Reading the interface of a minibinder against a glutaredoxin domain

The target was a eukaryotic glutaredoxin domain-containing protein, from a family known for thiol-disulfide chemistry. The site lay on and around its Cys-Pro-Tyr-Cys motif, and the binder was a helical miniprotein of 87 residues.

Target sequence: MSAAQTKTDSIIAENAVAVFSKSYCPYCKATKQLLNDLNAKYYSIELDQVDDGSAIQAYLKEKTNQGSVPNIFIGQKHVGGNSDLQAKNKKELEAQLKELNVIVA

Starting binder sequence: SGESEELSEEEQEKLIRELLQEIYEILEEKGEKGGEEAWNEGMDLLDEKIEEKGMFKNNPEFQEIVKEIKKSENPEELREIIEKLLQ

Predicted structure:
């Protein structure tokens, strides 16, 4: 098991909401804004700013069949990208996040 | 052995133009349909070529091109940037 695989799987396992991101990506920014608007706690990692970012992204492509960012996981389940998150029913998404105990008051 | 181990500036410029043309073609095929998918396919191709050849390493023109491309906020802006660079 590669270091990138271990790190990626740990991030997904340890965080109810995980966003694999790049700092310059407008769709990553939109994902973060939506989660912030819902007062949802999430973990994000900027793959363009970490040495193993390319390896993580390659592993995510293997794991999910999605190589692009944002690459979003909620409750350890792959959601997809920003368009997939934005397409969710907002009340259902909010309920999911609340059940995962990531909504800040 | 001369210069057989490294790409010349001329060879690098050719690869850069080919990359820009490939991104342009992606945008022509997909840009009418949607933003995120088209933008991401262009950026994925860019990232692939950076990893593949180390083209980014010592080419300040390529570094500047990457910076310009990363300013785009949607596929329309990306297309405009590509068209300008291809002129």
């Amino acid at each position: 098991m590669s270091a990138a695989q271990t790190k990626t799987d740990s991030i997904i396992a340890e965080n109810a909401v995980a966003v694999f991101s790049k700092s310059y990506c407008p769709y990553c920014k939109a994902t973060k804004q939506l989660l912030n608007d819902l007062n949802a706690k999430y973990y994000s990692i900027e793959l363009d700013q970490v040495d193993d970012g390319s390896a993580i992204q390659a592993y995510l492509k293997e794991k999910t069949n999605q190589g692009s960012v944002p690459n979003i996981f909620i409750g350890q389940k792959h959601v997809g990208g920003n368009s997939d998150l934005q397409a969710k029913n907002k009340k259902e998404l909010e309920a999911q996040l609340k059940e995962l105990n990531v909504i800040v008051a | 052995s001369g210069e057989s181990e490294e790409l010349s500036e001329e060879e690098q410029e050719k690869l850069i133009r080919e990359l820009l043309q490939e991104i342009y073609e992606i945008l022509e095929e997909k840009g009418e349909k949607g933003g995120e998918e088209a933008w991401n396919e262009g950026m994925d191709l860019l990232d692939e070529k950076i990893e593949e050849k180390g083209m980014f390493k010592n080419n300040p023109e390529f570094q500047e091109i990457v910076k310009e491309i990363k300013k785009s906020e949607n596929p329309e802006e990306l297309r405009e940037i590509i068209e300008k660079l291809l002129q």

Every structure and every effect on binding described here was predicted by computer, and none was measured.

On the target, the site took in loop residues K22, Y24, C25, G67, S68, V69, P70 and G81, and helical residues P26, Y27, S54, Q57, N82 and S83. The starting binder met it mainly with its second helix. There, E36 rested against target Y27 and hydrogen-bonded to the backbone of N82 and S83, while W39 lay across target Y24, C25, P26 and Y27. Further along, binder N40 touched target S68, D47 formed a salt bridge with target K22, and E51 hydrogen-bonded to target S54. From the third helix, binder K70 reached target Y24.

All mutations were in the binder. Each variant was made from, and compared with, the best design up to that point, called the parent.

1. The first variant combined Q to E at position 21 with K to R at position 70, and I'd call the pair a winner for predicted binding. Position 21, in the first helix, made no lasting contact with the target as either residue. At position 70, arginine packed against target Y24 as lysine had, and elsewhere binder D44 gained a hydrogen bond to target Q57. Arginine's flat, charged end can lie well against an aromatic ring, but neither mutation was tried alone, so neither can take the credit. Both were carried forward.

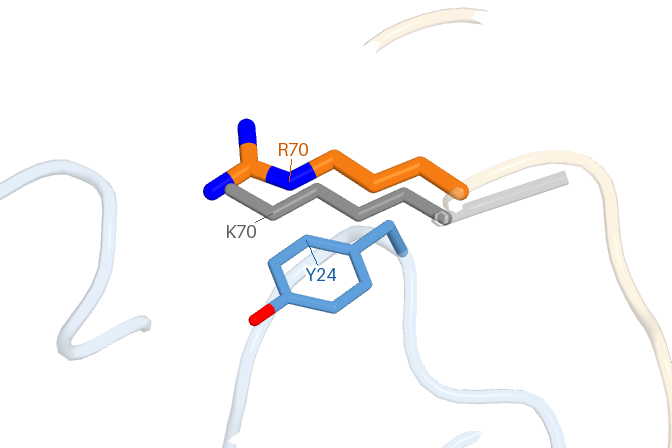
K to R at position 70 is shown beside target Y24, with the old side chain gray, the new one orange and target residues blue. These views use one predicted model apiece and draw its polar contacts as dashes; the text goes by what most predictions agree on, which may be fewer bonds.

2. With W to Y at position 39, the complex was predicted to form far less readily. The parent's tryptophan had spanned target Y24, C25, P26 and Y27, whereas the variant could not be placed on the target with confidence. Tyrosine is also aromatic, but its single ring is smaller and carries a polar hydroxyl, so it may have covered this patch poorly. The parent kept W39.

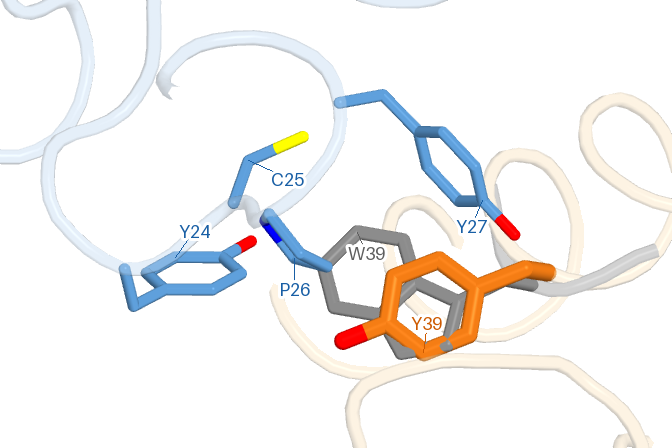
W to Y at position 39 is shown with target Y24, C25, P26 and Y27.

3. For E to I at position 36, the direction of predicted binding was downward. Glutamate had packed against target Y27 and N82 and hydrogen-bonded to the backbone of N82 and S83. Isoleucine kept only the contact with Y27, and new packing between binder D47 and target Y24 did not make up the difference. N82 and S83 begin a target helix, where exposed backbone NH groups typically welcome a carboxylate, and a hydrocarbon side chain has nothing to offer them. The mutation was dropped.

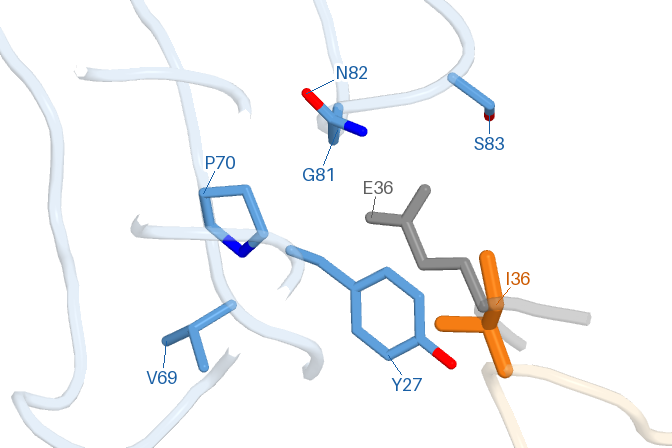
E to I at position 36 is shown with target Y27, V69, P70, G81, N82 and S83.

4. The variant with D to N at position 44 was expected to bind far more strongly than the parent. Aspartate, in the second helix, had hydrogen-bonded to target Q57. Asparagine kept that bond and added one to the backbone of target G67. The two side chains are nearly the same size, but an amide can donate a hydrogen bond where a charged carboxylate can only accept one. That probably let N44 engage a backbone carbonyl, and this variant became the parent.

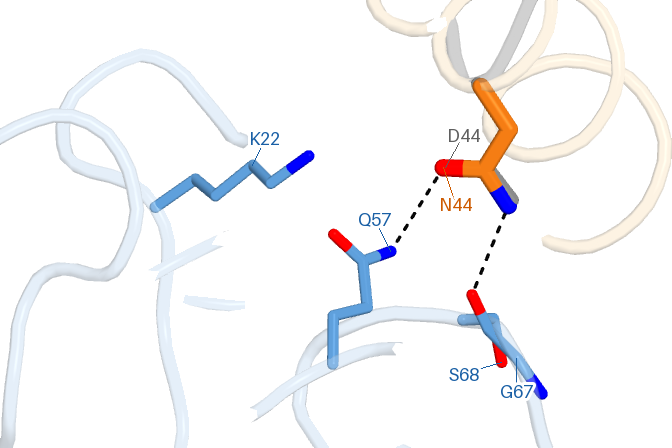
D to N at position 44 is shown with target K22, Q57, G67 and S68.

5. I'd call G to P at position 35 a winner for modelled binding. Both residues only grazed target Y27, so the contacts did not explain the gain. Proline restricts the backbone and is often comfortable in the first turn of a helix. It may have steadied the stretch of the second helix that presents E36 and W39. P35 was carried forward.

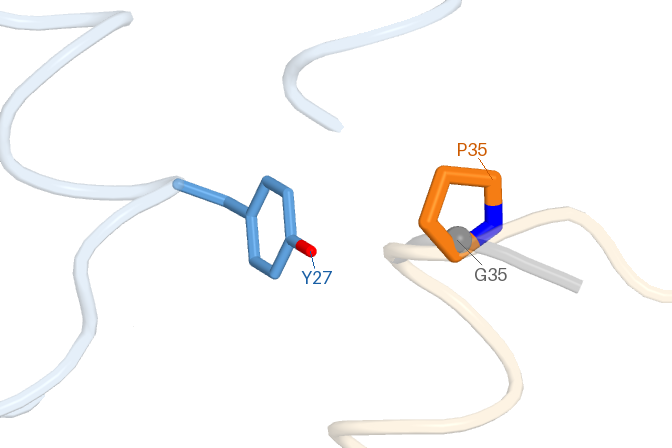
G to P at position 35 is shown beside target Y27.

6. When W to Y at position 39 was tried again, now in the updated parent, the complex was predicted to form far less readily. This time there was a pose to inspect. Tyrosine touched target P26 and Y27 but had lost Y24 and C25, which suggested that the breadth of tryptophan's fused rings was needed to cover the whole patch. W39 stayed.

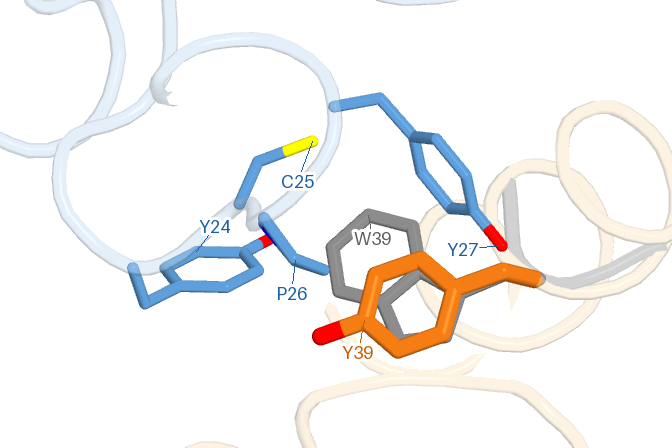
W to Y at position 39, in the updated parent, is shown with target Y24, C25, P26 and Y27.

7. R to V at position 70 sent predicted binding sharply downward. Valine still packed against target Y24, so no contact partner was lost to account for the drop. A short, branched side chain lacks arginine's reach and positive charge, and it is also less at home in a helix. Any of these differences could have mattered, and the parent kept R70.

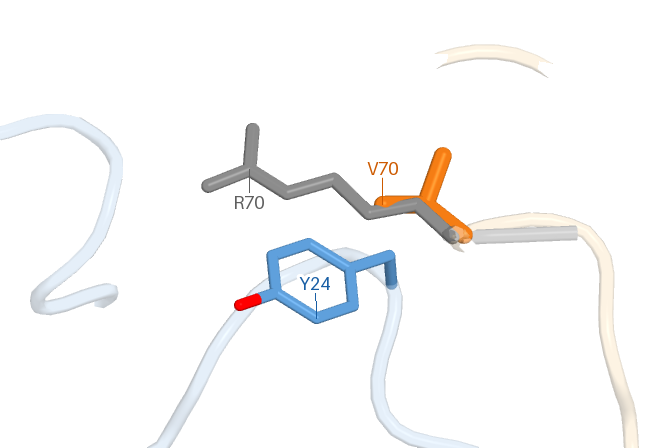
R to V at position 70 is shown beside target Y24.

8. The variant with E to L at position 36 and P to L at position 75 was expected to bind far more weakly than the parent. In the parent, E36 hydrogen-bonded to the side chain of target S83 as well as to the backbone of N82 and S83, while P75, in the fourth helix, just brushed target Y27. The variant gave no reliable pose. Leucine cannot make the glutamate's hydrogen bonds, which fitted the isoleucine result, but the blame could not be divided between the mutations. Neither was kept.

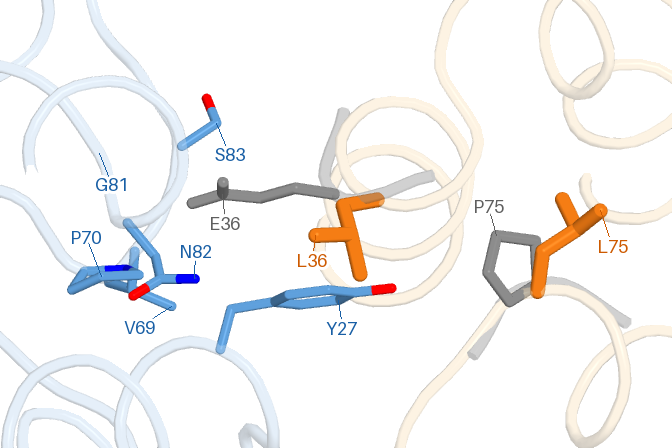
E to L at position 36 and P to L at position 75 are shown with target Y27, V69, P70, G81, N82 and S83, with the variant laid onto the parent's pose.

9. I'd call L to I at position 85 neutral for predicted binding. This position in the fourth helix had no consistent contact with the target before or after. Exchanging one hydrophobic side chain for its isomer away from the interface was apparently tolerated, and the parent was unchanged.

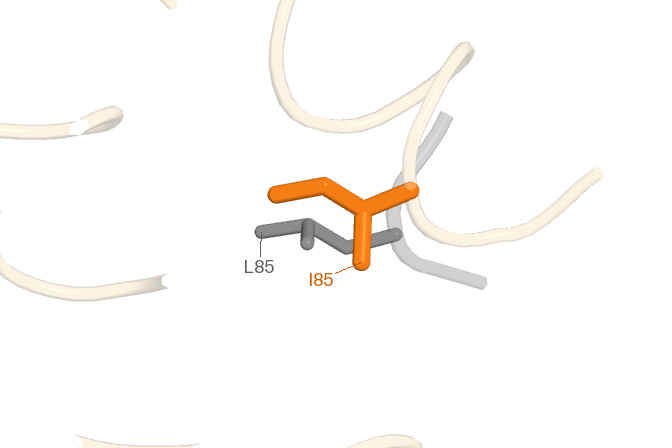
L to I at position 85 is shown, with no target residue close enough to be drawn.

10. With G to L at position 2, the complex was predicted to form about as readily as before. The residue sat in the loop at the binder's N-terminus, and neither version settled against the target. The added hydrophobic surface therefore had no partner there, and the mutation was not kept.

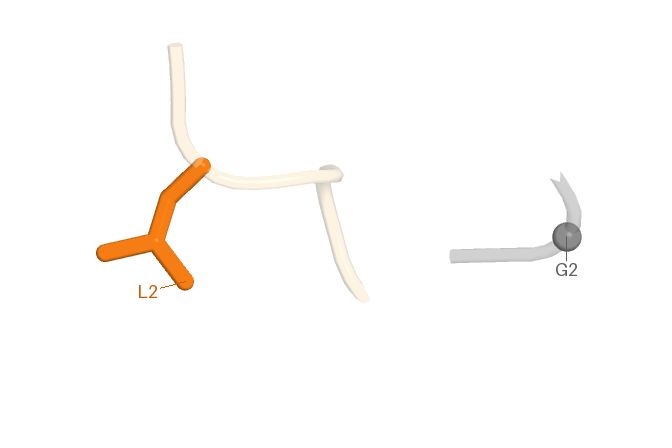
G to L at position 2 is shown with the old binder laid onto the new pose and no target residue close enough to be drawn.

11. N to G at position 74 moved predicted binding in no clear direction. Asparagine, in the loop before the fourth helix, had lightly touched target Y27, and glycine was similarly marginal against P26 and Y27. Since the whole side chain could go with little effect, it probably contributed little. The parent remained as it was.

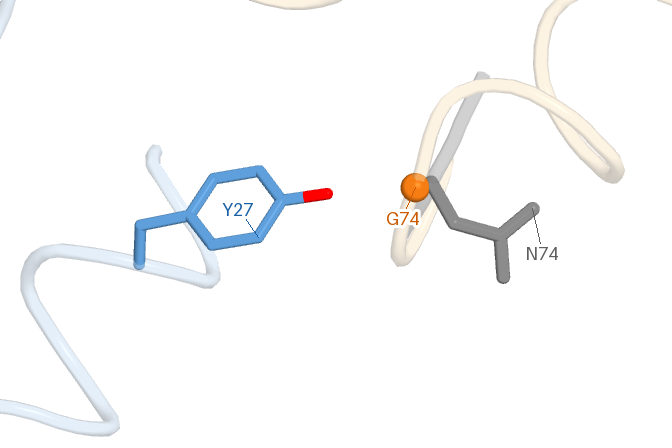
N to G at position 74 is shown beside target Y27.

12. The variant with E to L at position 73 was expected to bind on a par with the parent. In the same loop, glutamate and leucine each only skimmed target P26 and Y27. Trading a charge for a hydrophobic group seemed to matter little at this edge of the interface, and E73 was retained.

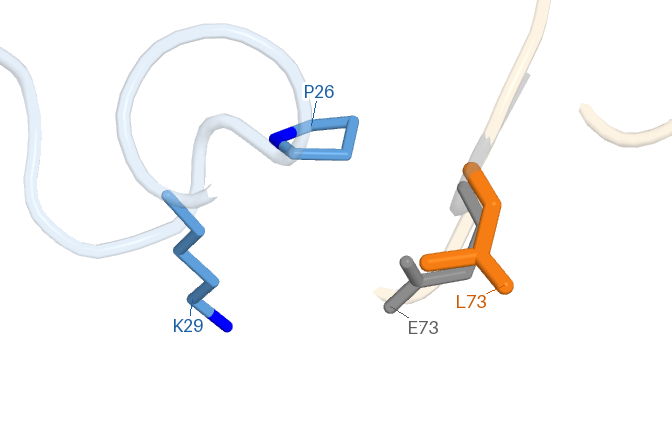
E to L at position 73 is shown with target P26 and K29.

13. I'd call R to N at position 70 a heavy loser for computed binding. Asparagine, like valine before it, still packed against target Y24, so again the contacts alone gave no explanation. A polar and a nonpolar replacement had now both fared badly, and both were short and uncharged. This pointed to arginine's length, its charge or its fit in the helix, without separating them. R70 stayed.

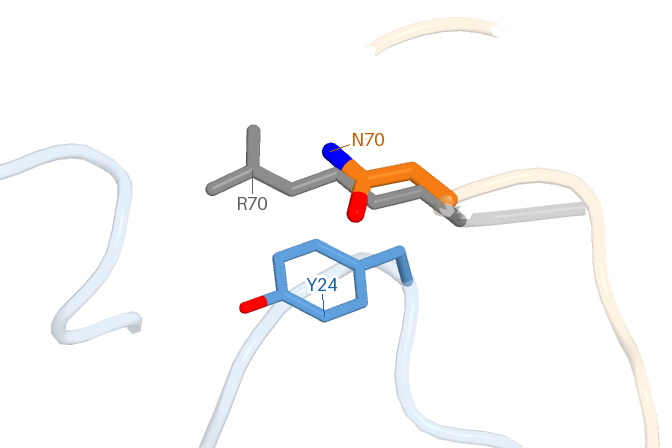
R to N at position 70 is shown beside target Y24.

14. With P to V at position 35, the complex was predicted to form far less readily. Valine grazed target Y27 just as proline and glycine had, leaving the contacts uninformative. Proline had outperformed both a smaller residue and one of similar bulk, which suggested that its hold on the backbone mattered more than its hydrophobic surface. The parent kept P35.

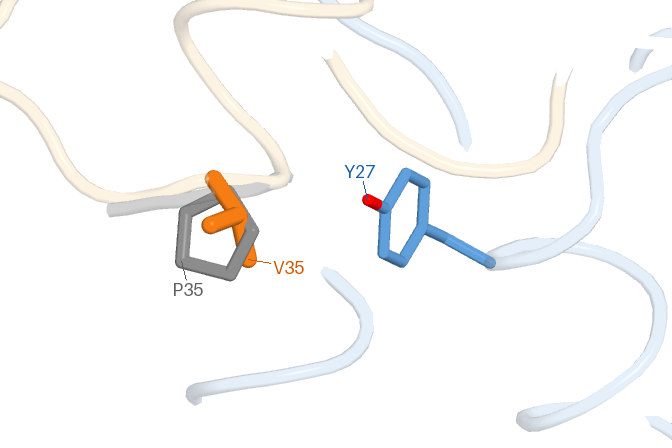
P to V at position 35 is shown beside target Y27.

15. For N to M at position 40, the direction of predicted binding was steeply downward. In the parent, asparagine packed against target S68 and hydrogen-bonded to the backbone of V69. Methionine packed against both residues but lost that bond, and binder E36 also lost its bond to the side chain of target S83. The longer side chain may have covered a backbone polar group without satisfying it, while nudging E36 out of place. The mutation was discarded.

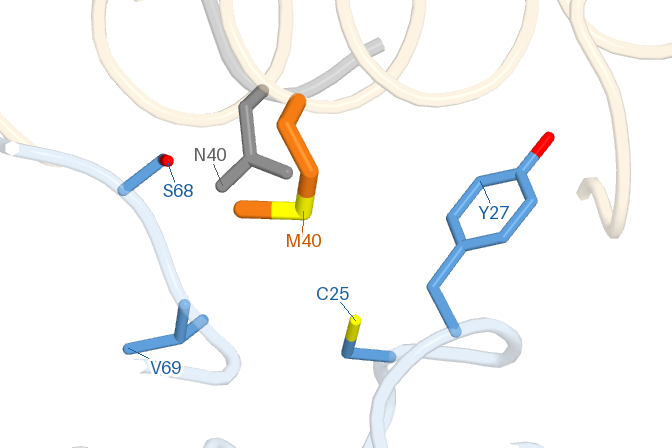
N to M at position 40 is shown with target C25, Y27, S68 and V69.

16. The variant with E to N at position 36 was expected to bind far more weakly than the parent. No trustworthy pose emerged, so there were no new contacts to compare with glutamate's bonds to target N82 and S83. Asparagine can hydrogen-bond, but it is shorter and neutral, and polarity alone appeared insufficient here. E36 was retained.

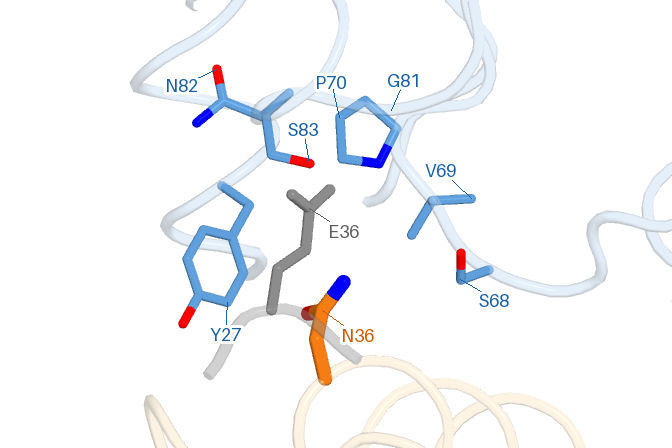
E to N at position 36 is shown with target Y27, S68, V69, P70, G81, N82 and S83.

17. I'd call E to D at position 36 a loser for predicted binding. Aspartate preserved the negative charge and the packing against target Y27, but lost all contact with N82 and S83. Being one methylene shorter, it probably could not carry its carboxylate as far as the start of that helix. The parent kept its glutamate.

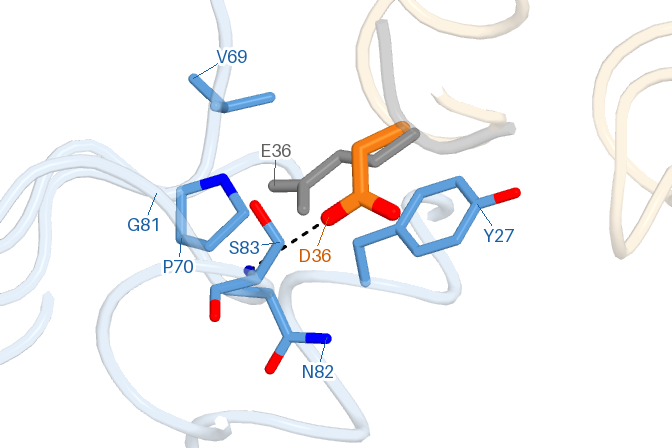
E to D at position 36 is shown with target Y27, V69, P70, G81, N82 and S83.

The best design overall was variant 5, which carried Q to E at position 21, G to P at position 35, D to N at position 44 and K to R at position 70. It was predicted to bind far better than the starting design, and its interface was modelled with confidence.

Final binder sequence: SGESEELSEEEQEKLIRELLEEIYEILEEKGEKGPEEAWNEGMNLLDEKIEEKGMFKNNPEFQEIVKEIRKSENPEELREIIEKLLQ

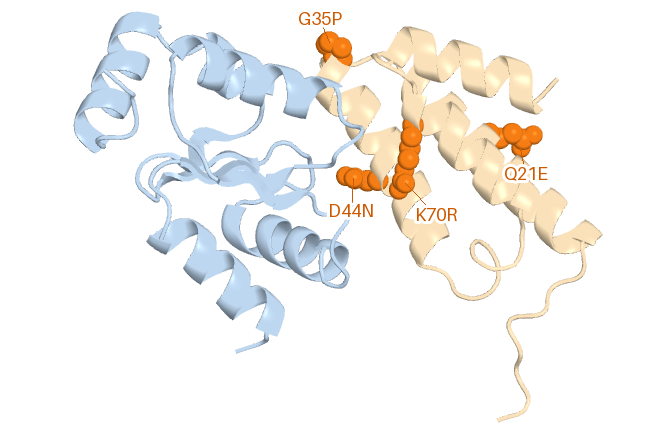
The whole final complex is shown with the target pale blue, the binder pale orange and the side chains that differ from the start as orange spheres.

For this target, the predictions favored a binder helix that paired broad aromatic packing with well-placed hydrogen bonds to the target's backbone. Position 39 called for tryptophan across target Y24 through Y27. Position 36 called for glutamate, apparently for both its charge and its reach to target N82 and S83. Small amides suited positions 40 and 44, the first bonding to target V69 and the second to Q57 and G67. Proline at position 35 and arginine at position 70, against target Y24, were the preferred supports.

The final interface also included binder M43 against target Y24, D47 with target K22 and Y24, and E51 with target S54, though no mutation tested these positions. The changes tried at binder positions 2, 73, 74 and 85 made little difference. The predictions argued against a smaller ring at position 39, short neutral residues at position 70, valine at position 35, shortening or neutralizing E36, and trading the backbone hydrogen bonds of positions 36 and 40 for hydrophobic contact.